Interviewer: The target is a fasciclin domain protein from Acetobacteraceae. Its sequence: MRFGTIAARLTATIGISLAALAGLASNAQAQNRNCVDTLMGLDGGSRFAGVLALTHVAEDIKGAGYFTIFAPTDAAIGAASFLADRIFPMQSGSQRQPDPVLGPAAVNAHILDGRYTSASLKPGETVTTRTRAGNQITVTNQEGKVTITGYGGATATVVRADIPCANGVIHVIDHVLIRDR

The starting minibinder: QEPASYDPNDPRRRGLAADFLRESFSDDPEITASGFLEDAARAYLQTRRNPRFRARTRGVDEAFDRYVERRQQ

Computed backbone of the complex, before any changes:
């Protein structure tokens, strides 16, 4: 019997470790800003970010821990017209503030405790977890299409995944996670 | 009268707060059936107890206290 098996193990270990570290370091450079500041910089997401920034939730998610934010686009908010003006008023030019009760609850319905990237959910998997608002949501990866089901069966698709922030990750979605009429 | 002593985990107080919020959405059966208003009621009672944020709900506090008074008659 030859002992060639030992030499092959040592060679493979070194090569894999260096490539993995380089990839992770590249992603870490985009995490200098917290999630609130990162949201404020996204194009097409200013209504959700504005409401988050005006509620006590902004202070809560600047604190200790990691967060995942499902941020609806301004178009997604506009399509939920019965909720839009009451909970997500126009950020620019509007004098109305978010509803002081429903605003924080609605923002928290889009936030998870913990950091869940697209790598956290393999194709074909479904996971059930709880939002900061207290409801359970389901997240399903079907052939790379990630969907979330929220209050009342409201269903959203992730249109831009894995936007890094210092204390978590943002996924942009095409529907609010609260069903209205 | 103990507005600062409302326990957000008290089922009776959460039920009253949820009923109060449902009046605001009486014309929207989807949101009232979703469970969102029940969770919002719990969050409201938590916010109302927090001195940092209590001023933000002061108008709602007054309206909710009147609602509770009517329900006790």
């Amino acid at each position: 019997m030859r002992f060639g098996t030992i030499a092959a193990r040592l060679t493979a270990t070194i090569g894999i470790s260096l490539a993995a570290l380089a990839g992770l370091a590249s992603n870490a450079q985009a995490q200098n800003r917290n999630c609130v500041d990162t949201l404020m910089g996204l194009d097409g997401g200013s209504r959700f970010a504005g409401v988050l920034a005006l509620t006590h939730v902004a202070e809560d998610i600047k604190g200790a821990g990691y967060f995942t934010i499902f941020a609806p686009t301004d178009a997604a908010i506009g399509a939920a017209s019965f909720l839009a003006d009451r909970i997500f008023p126009m950020q620019s030019g509007s004098q109305r503030q978010p509803d002081p009760v429903l605003g924080p609850a609605a923002v928290n319905a889009h936030i998870l405790d913990g950091r869940y990237t697209s790598a956290s959910l393999k194709p074909g998997e479904t996971v059930t977890t709880r939002t900061r608002a207290g409801n359970q949501i389901t997240v399903t990866n079907q052939e790379g299409k990630v969907t979330i089901t929220g209050y009342g069966g409201a269903t959203a698709t992730v249109v831009r995944a894995d936007i890094p922030c210092a204390n978590g990750v943002i996924h942009v979605i095409d529907h609010v996670l609260i069903r209205d009429r | 009268q103990e507005p600062a002593s409302y326990d957000p985990n008290d089922p009776r107080r959460r039920g009253l707060a949820a009923d109060f919020l449902r009046e605001s959405f009486s014309d929207d059966p989807e949101i009232t059936a979703s469970g969102f208003l029940e969770d919002a009621a719990r969050a409201y009672l938590q916010t109302r107890r927090n001195p940092r944020f209590r001023a933000r709900t002061r108008g709602v506090d007054e309206a909710f206290d009147r609602y509770v008074e009517r329900r006790q008659q």

Every structure and binding outcome here comes from computation, not from experiment.

What is your best estimate of whether changing the binder's Asn9 to Asp strengthens, weakens or preserves binding?

Designer: Weakens, by this estimate. Position 9 lies in a loop, where neither residue keeps hold of the target. The binder's Arg42 loses its hydrogen bond to the target's Ala133 backbone, but the contacts don't explain why. The starting design remains our template, the best so far.

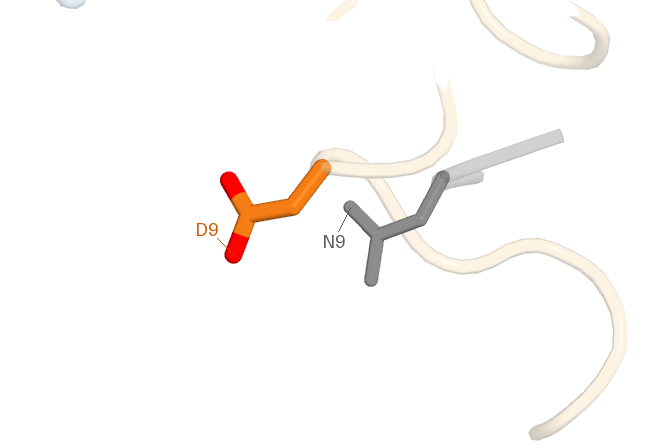
Asn9 to Asp, with the old side chain gray and the new one orange; target residues, blue in these close-ups, are too distant to appear. Throughout, dashed lines are the polar contacts of just the one model drawn; the discussion ignores those that don't recur across predictions.

Interviewer: Does Arg42 to Gln raise, lower or preserve binding?

Designer: Raises it, in the prediction. From helix 3, arginine hydrogen-bonded to the target's Ala133 backbone. Glutamine instead bonds to the target's Gly134 backbone and Tyr151, probably because its shorter amide side chain fits between them. The binder also resettles, and its Asp28 gains a salt bridge to the target's Arg86. This mutant becomes the template.

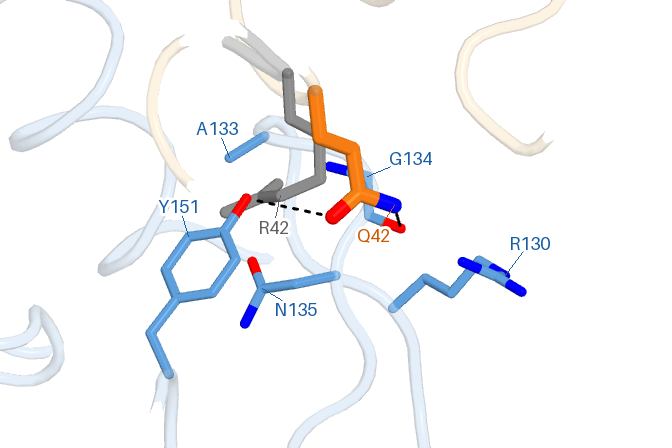
Arg42 to Gln, near the target's Ala133, Gly134 and Tyr151.

Interviewer: Should Arg12 to Pro, Glu30 to Arg, Phe53 to Gln and Val60 to Ala go into affinity maturation together?

Designer: No; predicted binding falls sharply. Position 30 loses its salt bridge to the target's Arg86. Gln53 gains a hydrogen bond to the target's Asp60 but gives up phenylalanine's contact with Pro104, and the small Ala60 hardly reaches the target's Val101. Position 12 stays off the interface. The blame can't be divided here.

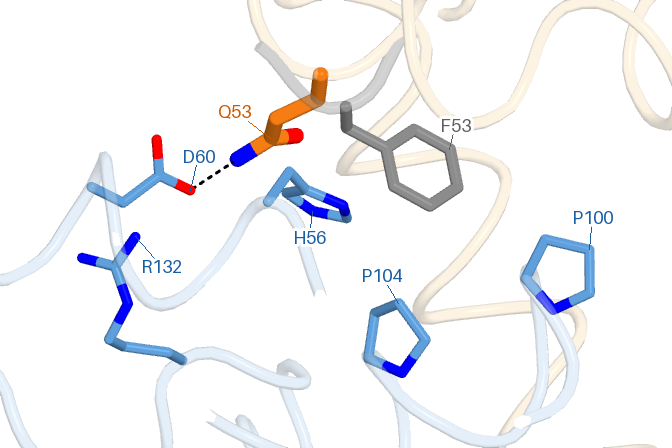
Phe53 to Gln, near the target's His56, Asp60 and Pro104.

Interviewer: What is your estimate for Glu2 to Pro?

Designer: It greatly weakens predicted binding. Neither residue makes lasting contact from this terminal loop, yet the binder's Gln42 loses the target's Tyr151, and its Gln46 leaves the target's Ala133 and Gly134. Nothing local accounts for that.

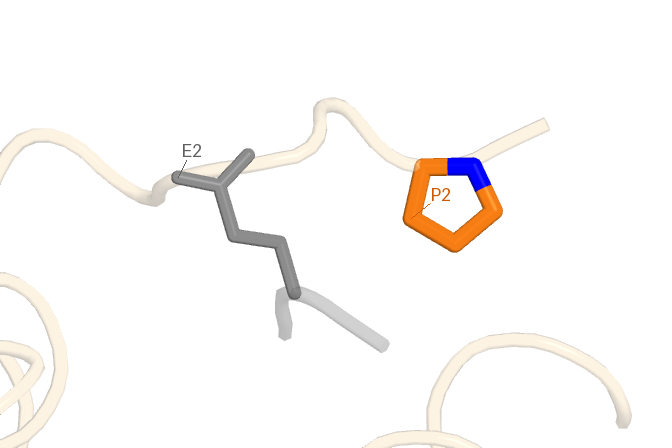
Glu2 to Pro, with no target residue near enough to draw.

Interviewer: Does Thr47 to Ile raise, lower or preserve binding?

Designer: Lowers it a great deal, as modelled. Threonine, in helix 3, only brushes the target's His56, Asn108 and Arg132. Isoleucine rests against His56, but the binder's Asp39 loses contacts with the target's Tyr151 and Arg179. A larger, greasy side chain may be ill suited to this polar patch.

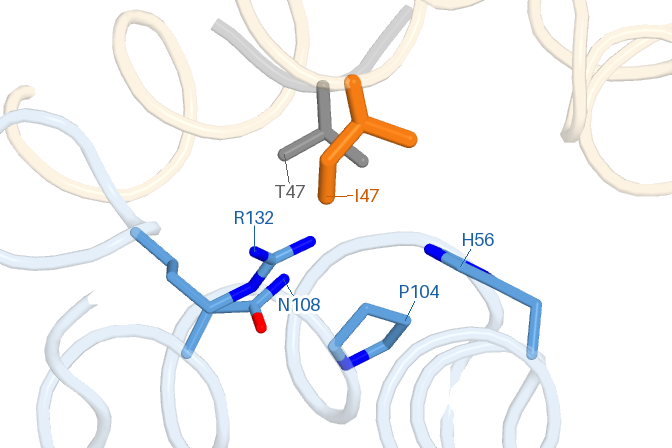
Thr47 to Ile, near the target's His56, Asn108 and Arg132.

Interviewer: Would you advance Asp39 to Asn, Gln42 to His, Ala43 to Glu and Thr57 to Ser?

Designer: No; together they are predicted to undermine binding badly. Asn39 lacks the charge to bridge to the target's Arg179, His42 keeps neither of glutamine's hydrogen bonds, and Ser57 only grazes the target's Pro100. Glu43 does bond to the target's Asn108, but the binder moves and its Asp28 salt bridge breaks.

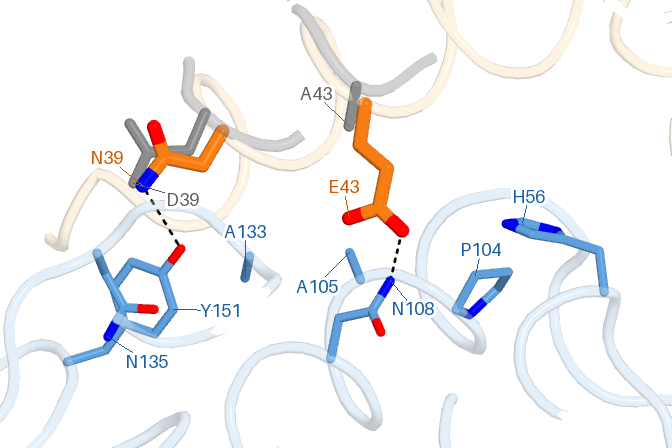
Asp39 to Asn and Ala43 to Glu, near the target's Ala105, Asn108 and Tyr151.

Interviewer: How do you expect Glu30 to Arg to fare alone?

Designer: Binding is much weaker, by this estimate. Both side chains lie against the target's Phe82 from helix 2, but only glutamate can pair with its Arg86. Placing another positive charge there is probably unfavorable. The binder's Asp27 replaces Asp28 as Arg86's partner, and its Asp39 loses the target's Tyr151.

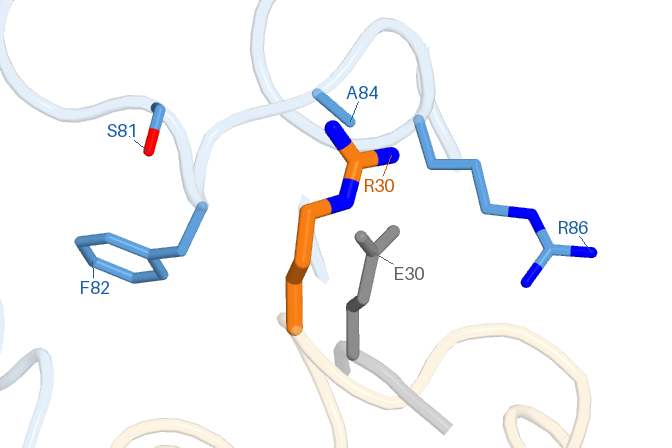
Glu30 to Arg, near the target's Phe82 and Arg86.

Interviewer: Do Asp28 to Asn, Leu37 to Tyr, Phe53 to Thr and Thr57 to Asn raise, lower or preserve binding?

Designer: They lower it steeply in the prediction, which finds no reliable placement for the binder. In the template, Asp28 pairs with the target's Arg86, while the other three cover its Leu102, His56, Pro104 and Pro100. Disturbing so many footholds may be too much, but no change is isolated.

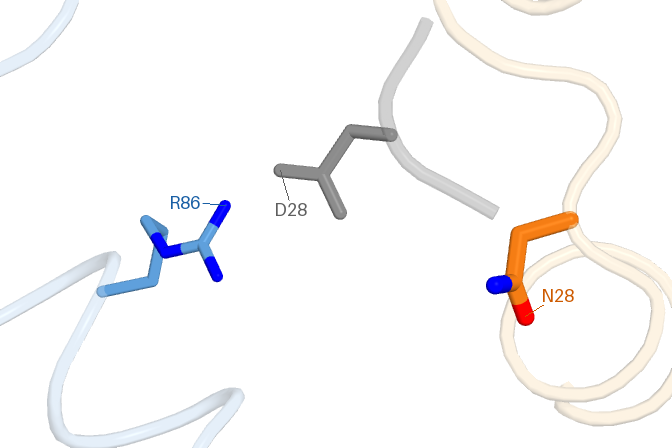
Asp28 to Asn, beside the target's Arg86.

Interviewer: Should Gln46 to Ile go forward?

Designer: No; it seems to reduce predicted binding. Glutamine, in helix 3, lies against the target's Ala133 and Gly134, which isoleucine scarcely reaches. The binder's Gln42 also loses its bond to the target's Tyr151. A long, flexible side chain may follow this surface better than a branched one.

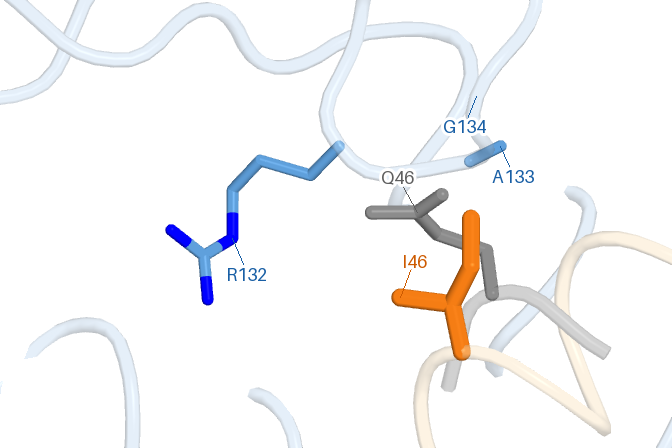
Gln46 to Ile, near the target's Arg132, Ala133 and Gly134.

Interviewer: What is your estimate for Glu30 to Lys, Ile31 to Leu, Ser34 to Val and Arg52 to Val?

Designer: Weaker predicted binding. Two salt bridges disappear, from position 30 to the target's Arg86 and from position 52 to its Asp60. Leu31 sits more loosely than isoleucine against the target's Leu83 and Arg86. Val34 gains contact with the target's Asp180 and Arg181, apparently too little to compensate.

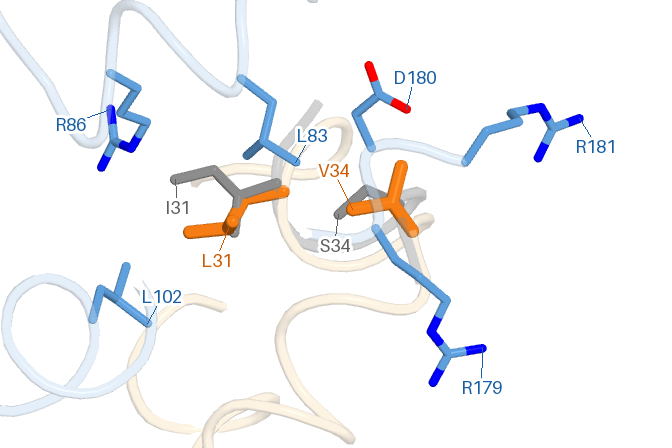
Ile31 to Leu and Ser34 to Val, near the target's Leu83, Arg86, Asp180 and Arg181.

Interviewer: Which way do Ser34 to Met, Leu37 to Arg, Gln42 to Met and Arg56 to Glu move binding?

Designer: Far down, as computed, with no trustworthy bound arrangement. I can only infer causes from the template. Arg37 would bring charge to the target's oily Leu102, Met42 can't supply glutamine's hydrogen bonds, and Glu56 would face its own charge at the target's Glu59, formerly a salt-bridge partner. Ser34 had little contact to lose.

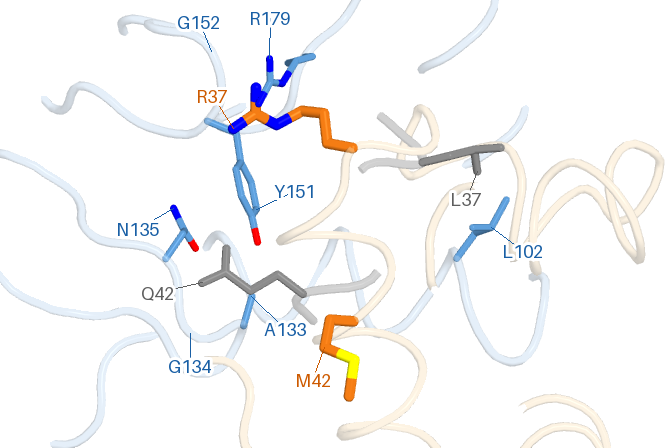
Leu37 to Arg and Gln42 to Met, near the target's Leu102, Gly134 and Tyr151.

Interviewer: Do Asp28 to Tyr, Phe36 to Met, Gln42 to Met and Phe53 to Asn belong in the maturation round?

Designer: No; predicted binding suffers heavily, and the binder's position is again uncertain. The template's Phe36, in helix 3, nestles among the target's Leu83, Ile87, Leu102, Ala106 and Ile178, a hydrophobic pocket that methionine may fill less well. The other changes remove a salt-bridging acid, a hydrogen-bonding amide and another ring, so any could contribute.

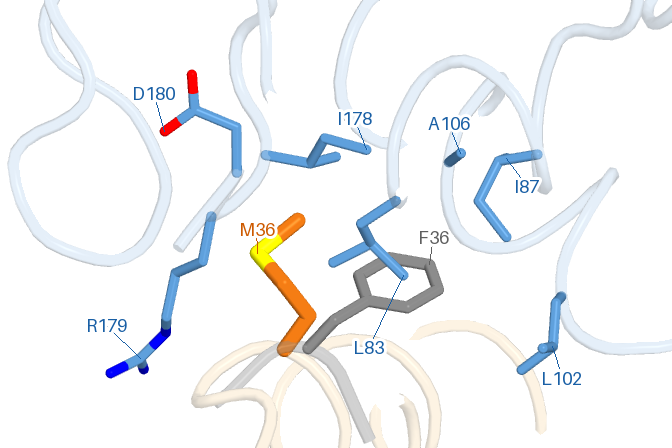
Phe36 to Met, among the target's Leu83, Ile87, Leu102, Ala106 and Ile178.

Interviewer: Would Tyr44 to Ala strengthen, weaken or preserve binding?

Designer: Weaken it greatly, by this estimate. Tyrosine's ring covers the target's Val101 from helix 3, and alanine's methyl hardly reaches it. The binder's Asp39 and Gln42 also lose contacts with the target's Tyr151, suggesting that the ring helps seat the whole helix.

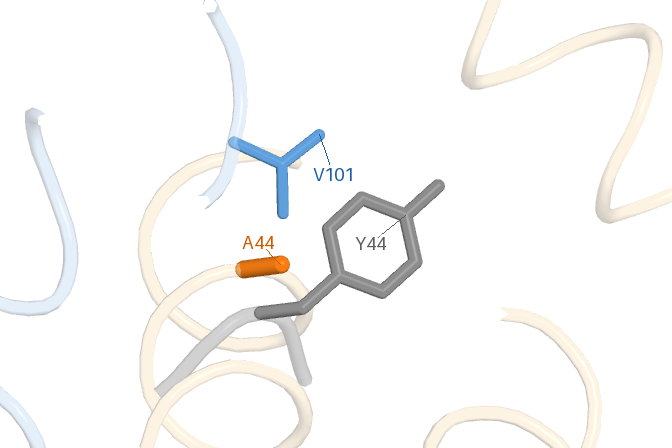
Tyr44 to Ala, beside the target's Val101.

Interviewer: Does Gln42 to Asp raise, lower or preserve binding?

Designer: Lowers it, in the prediction. Both hydrogen bonds, to the target's Gly134 and Tyr151, vanish, and the binder shifts. Aspartate is shorter and lacks the amide's hydrogen donor, so it probably has neither the reach nor the chemistry for this site.

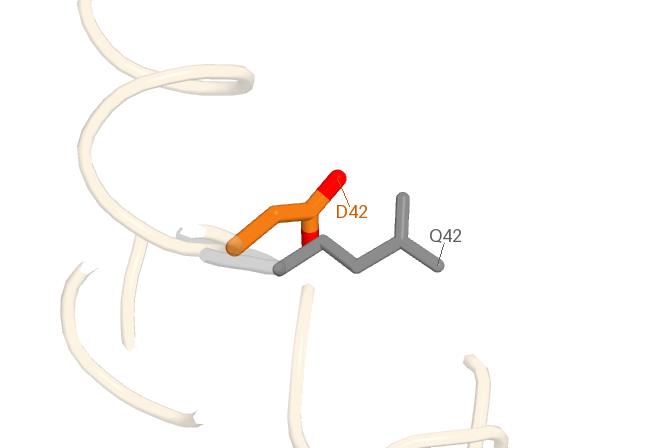
Gln42 to Asp, with no target residue near enough to draw.

Interviewer: Should Thr47 to Asp, Gly59 to Ala, Val60 to Ile and Asp61 to Asn go forward?

Designer: Yes; they seem to boost predicted binding, and this mutant becomes the template. Asp47 hydrogen-bonds to the target's His56 and Asn108, which threonine only skimmed, despite lying near the like-charged Asp60 of the target. In helix 4, Ile60 keeps valine's contact with the target's Val101, while positions 59 and 61 stay off the interface. The binder's Glu38 also gains a salt bridge to the target's Arg179. The new polar bonds are a plausible cause, but all four changes share the result.

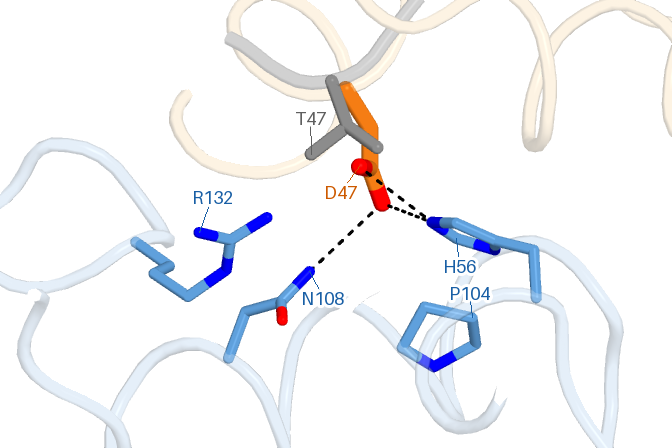
Thr47 to Asp, near the target's His56, Asn108 and Arg132.

Interviewer: What is your estimate for Glu30 to Arg, Phe36 to Trp, Arg52 to Lys and Phe53 to Leu?

Designer: Much weaker predicted binding. Trp36 reaches the target's Ala105 and Tyr151 but leaves its Leu102. Lys52 loses arginine's salt bridge to the target's Asp60, and Leu53 lets go of the target's Val101. Arg30 still touches the target's Phe82, but it was costly alone on the earlier template, so I can't convict the others individually.

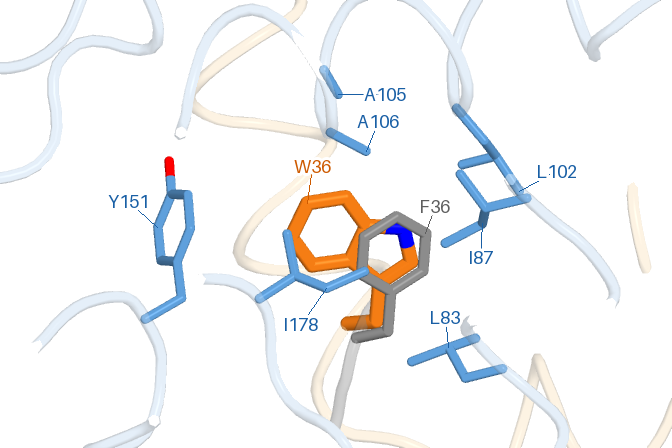
Phe36 to Trp, among the target's Ile87, Leu102, Ala105 and Tyr151.

Interviewer: Does Leu21 to Ser raise, lower or preserve binding?

Designer: Lowers it drastically, as modelled, leaving no dependable placement. Leucine, in helix 1, only grazes the target's Val101, so direct contact explains little. It may support the binder's own hydrophobic core, a job for which serine is too small and polar.

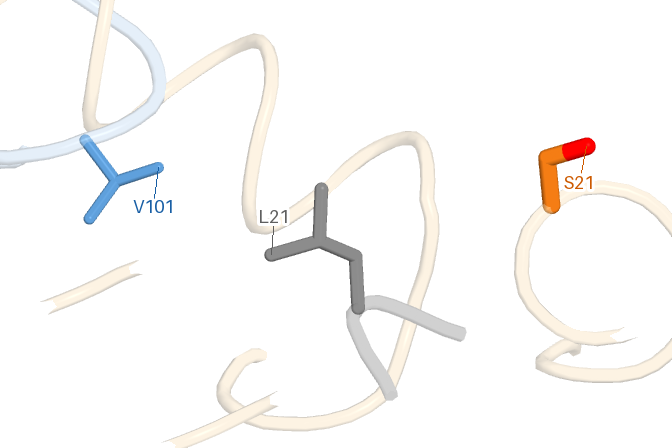
Leu21 to Ser, beside the target's Val101.

Interviewer: Which design comes out best overall?

Designer: The one carrying Arg42 to Gln, Thr47 to Asp, Gly59 to Ala, Val60 to Ile and Asp61 to Asn. It is predicted to bind far better than the starting design, with a confidently modelled interface. Its sequence: QEPASYDPNDPRRRGLAADFLRESFSDDPEITASGFLEDAAQAYLQDRRNPRFRARTRAINEAFDRYVERRQQ

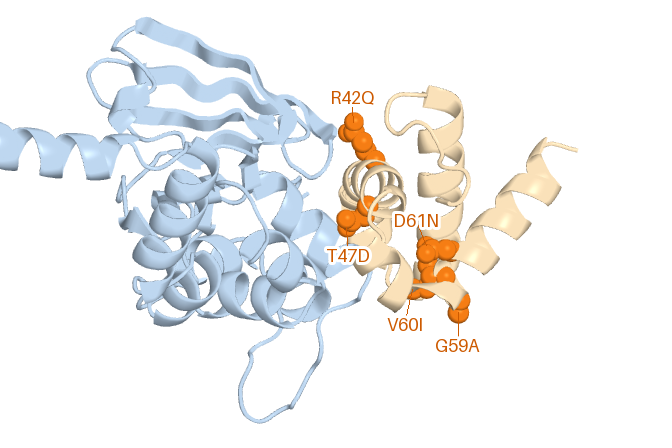
The whole complex, target pale blue and binder pale orange, with side chains that differ from the start as orange spheres.

Interviewer: What does this target want from a binder?

Designer: The predictions favor a hydrophobic center. The binder's Phe36 occupies the pocket formed by the target's Ile87, Leu102, Ala106 and Ile178. The binder's Phe25 and Leu37 cover that same Leu102, while its Tyr44, Phe53 and Ile60 surround the target's Val101.

Around that center, they favor polar side chains of matching length and charge. On the binder, that means glutamine at 42 for the target's Gly134 and Tyr151, glutamine at 46 along its Ala133, and probably aspartate at 47 for its His56 and Asn108. Binder acids at 28, 38 and 39 meet the target's Arg86 and Arg179, while binder arginines at 52 and 56 meet the target's Asp60 and Glu59.

Single changes argue against arginine at binder position 30, aspartate at 42, isoleucine at 46 or 47, and shrinking Tyr44 or Leu21. The case for Phe36, Phe53 and most of the salt bridges is less direct, resting on contacts and combined changes. Even positions away from the target call for care, since the changes at binder positions 2 and 9 both weaken predicted binding.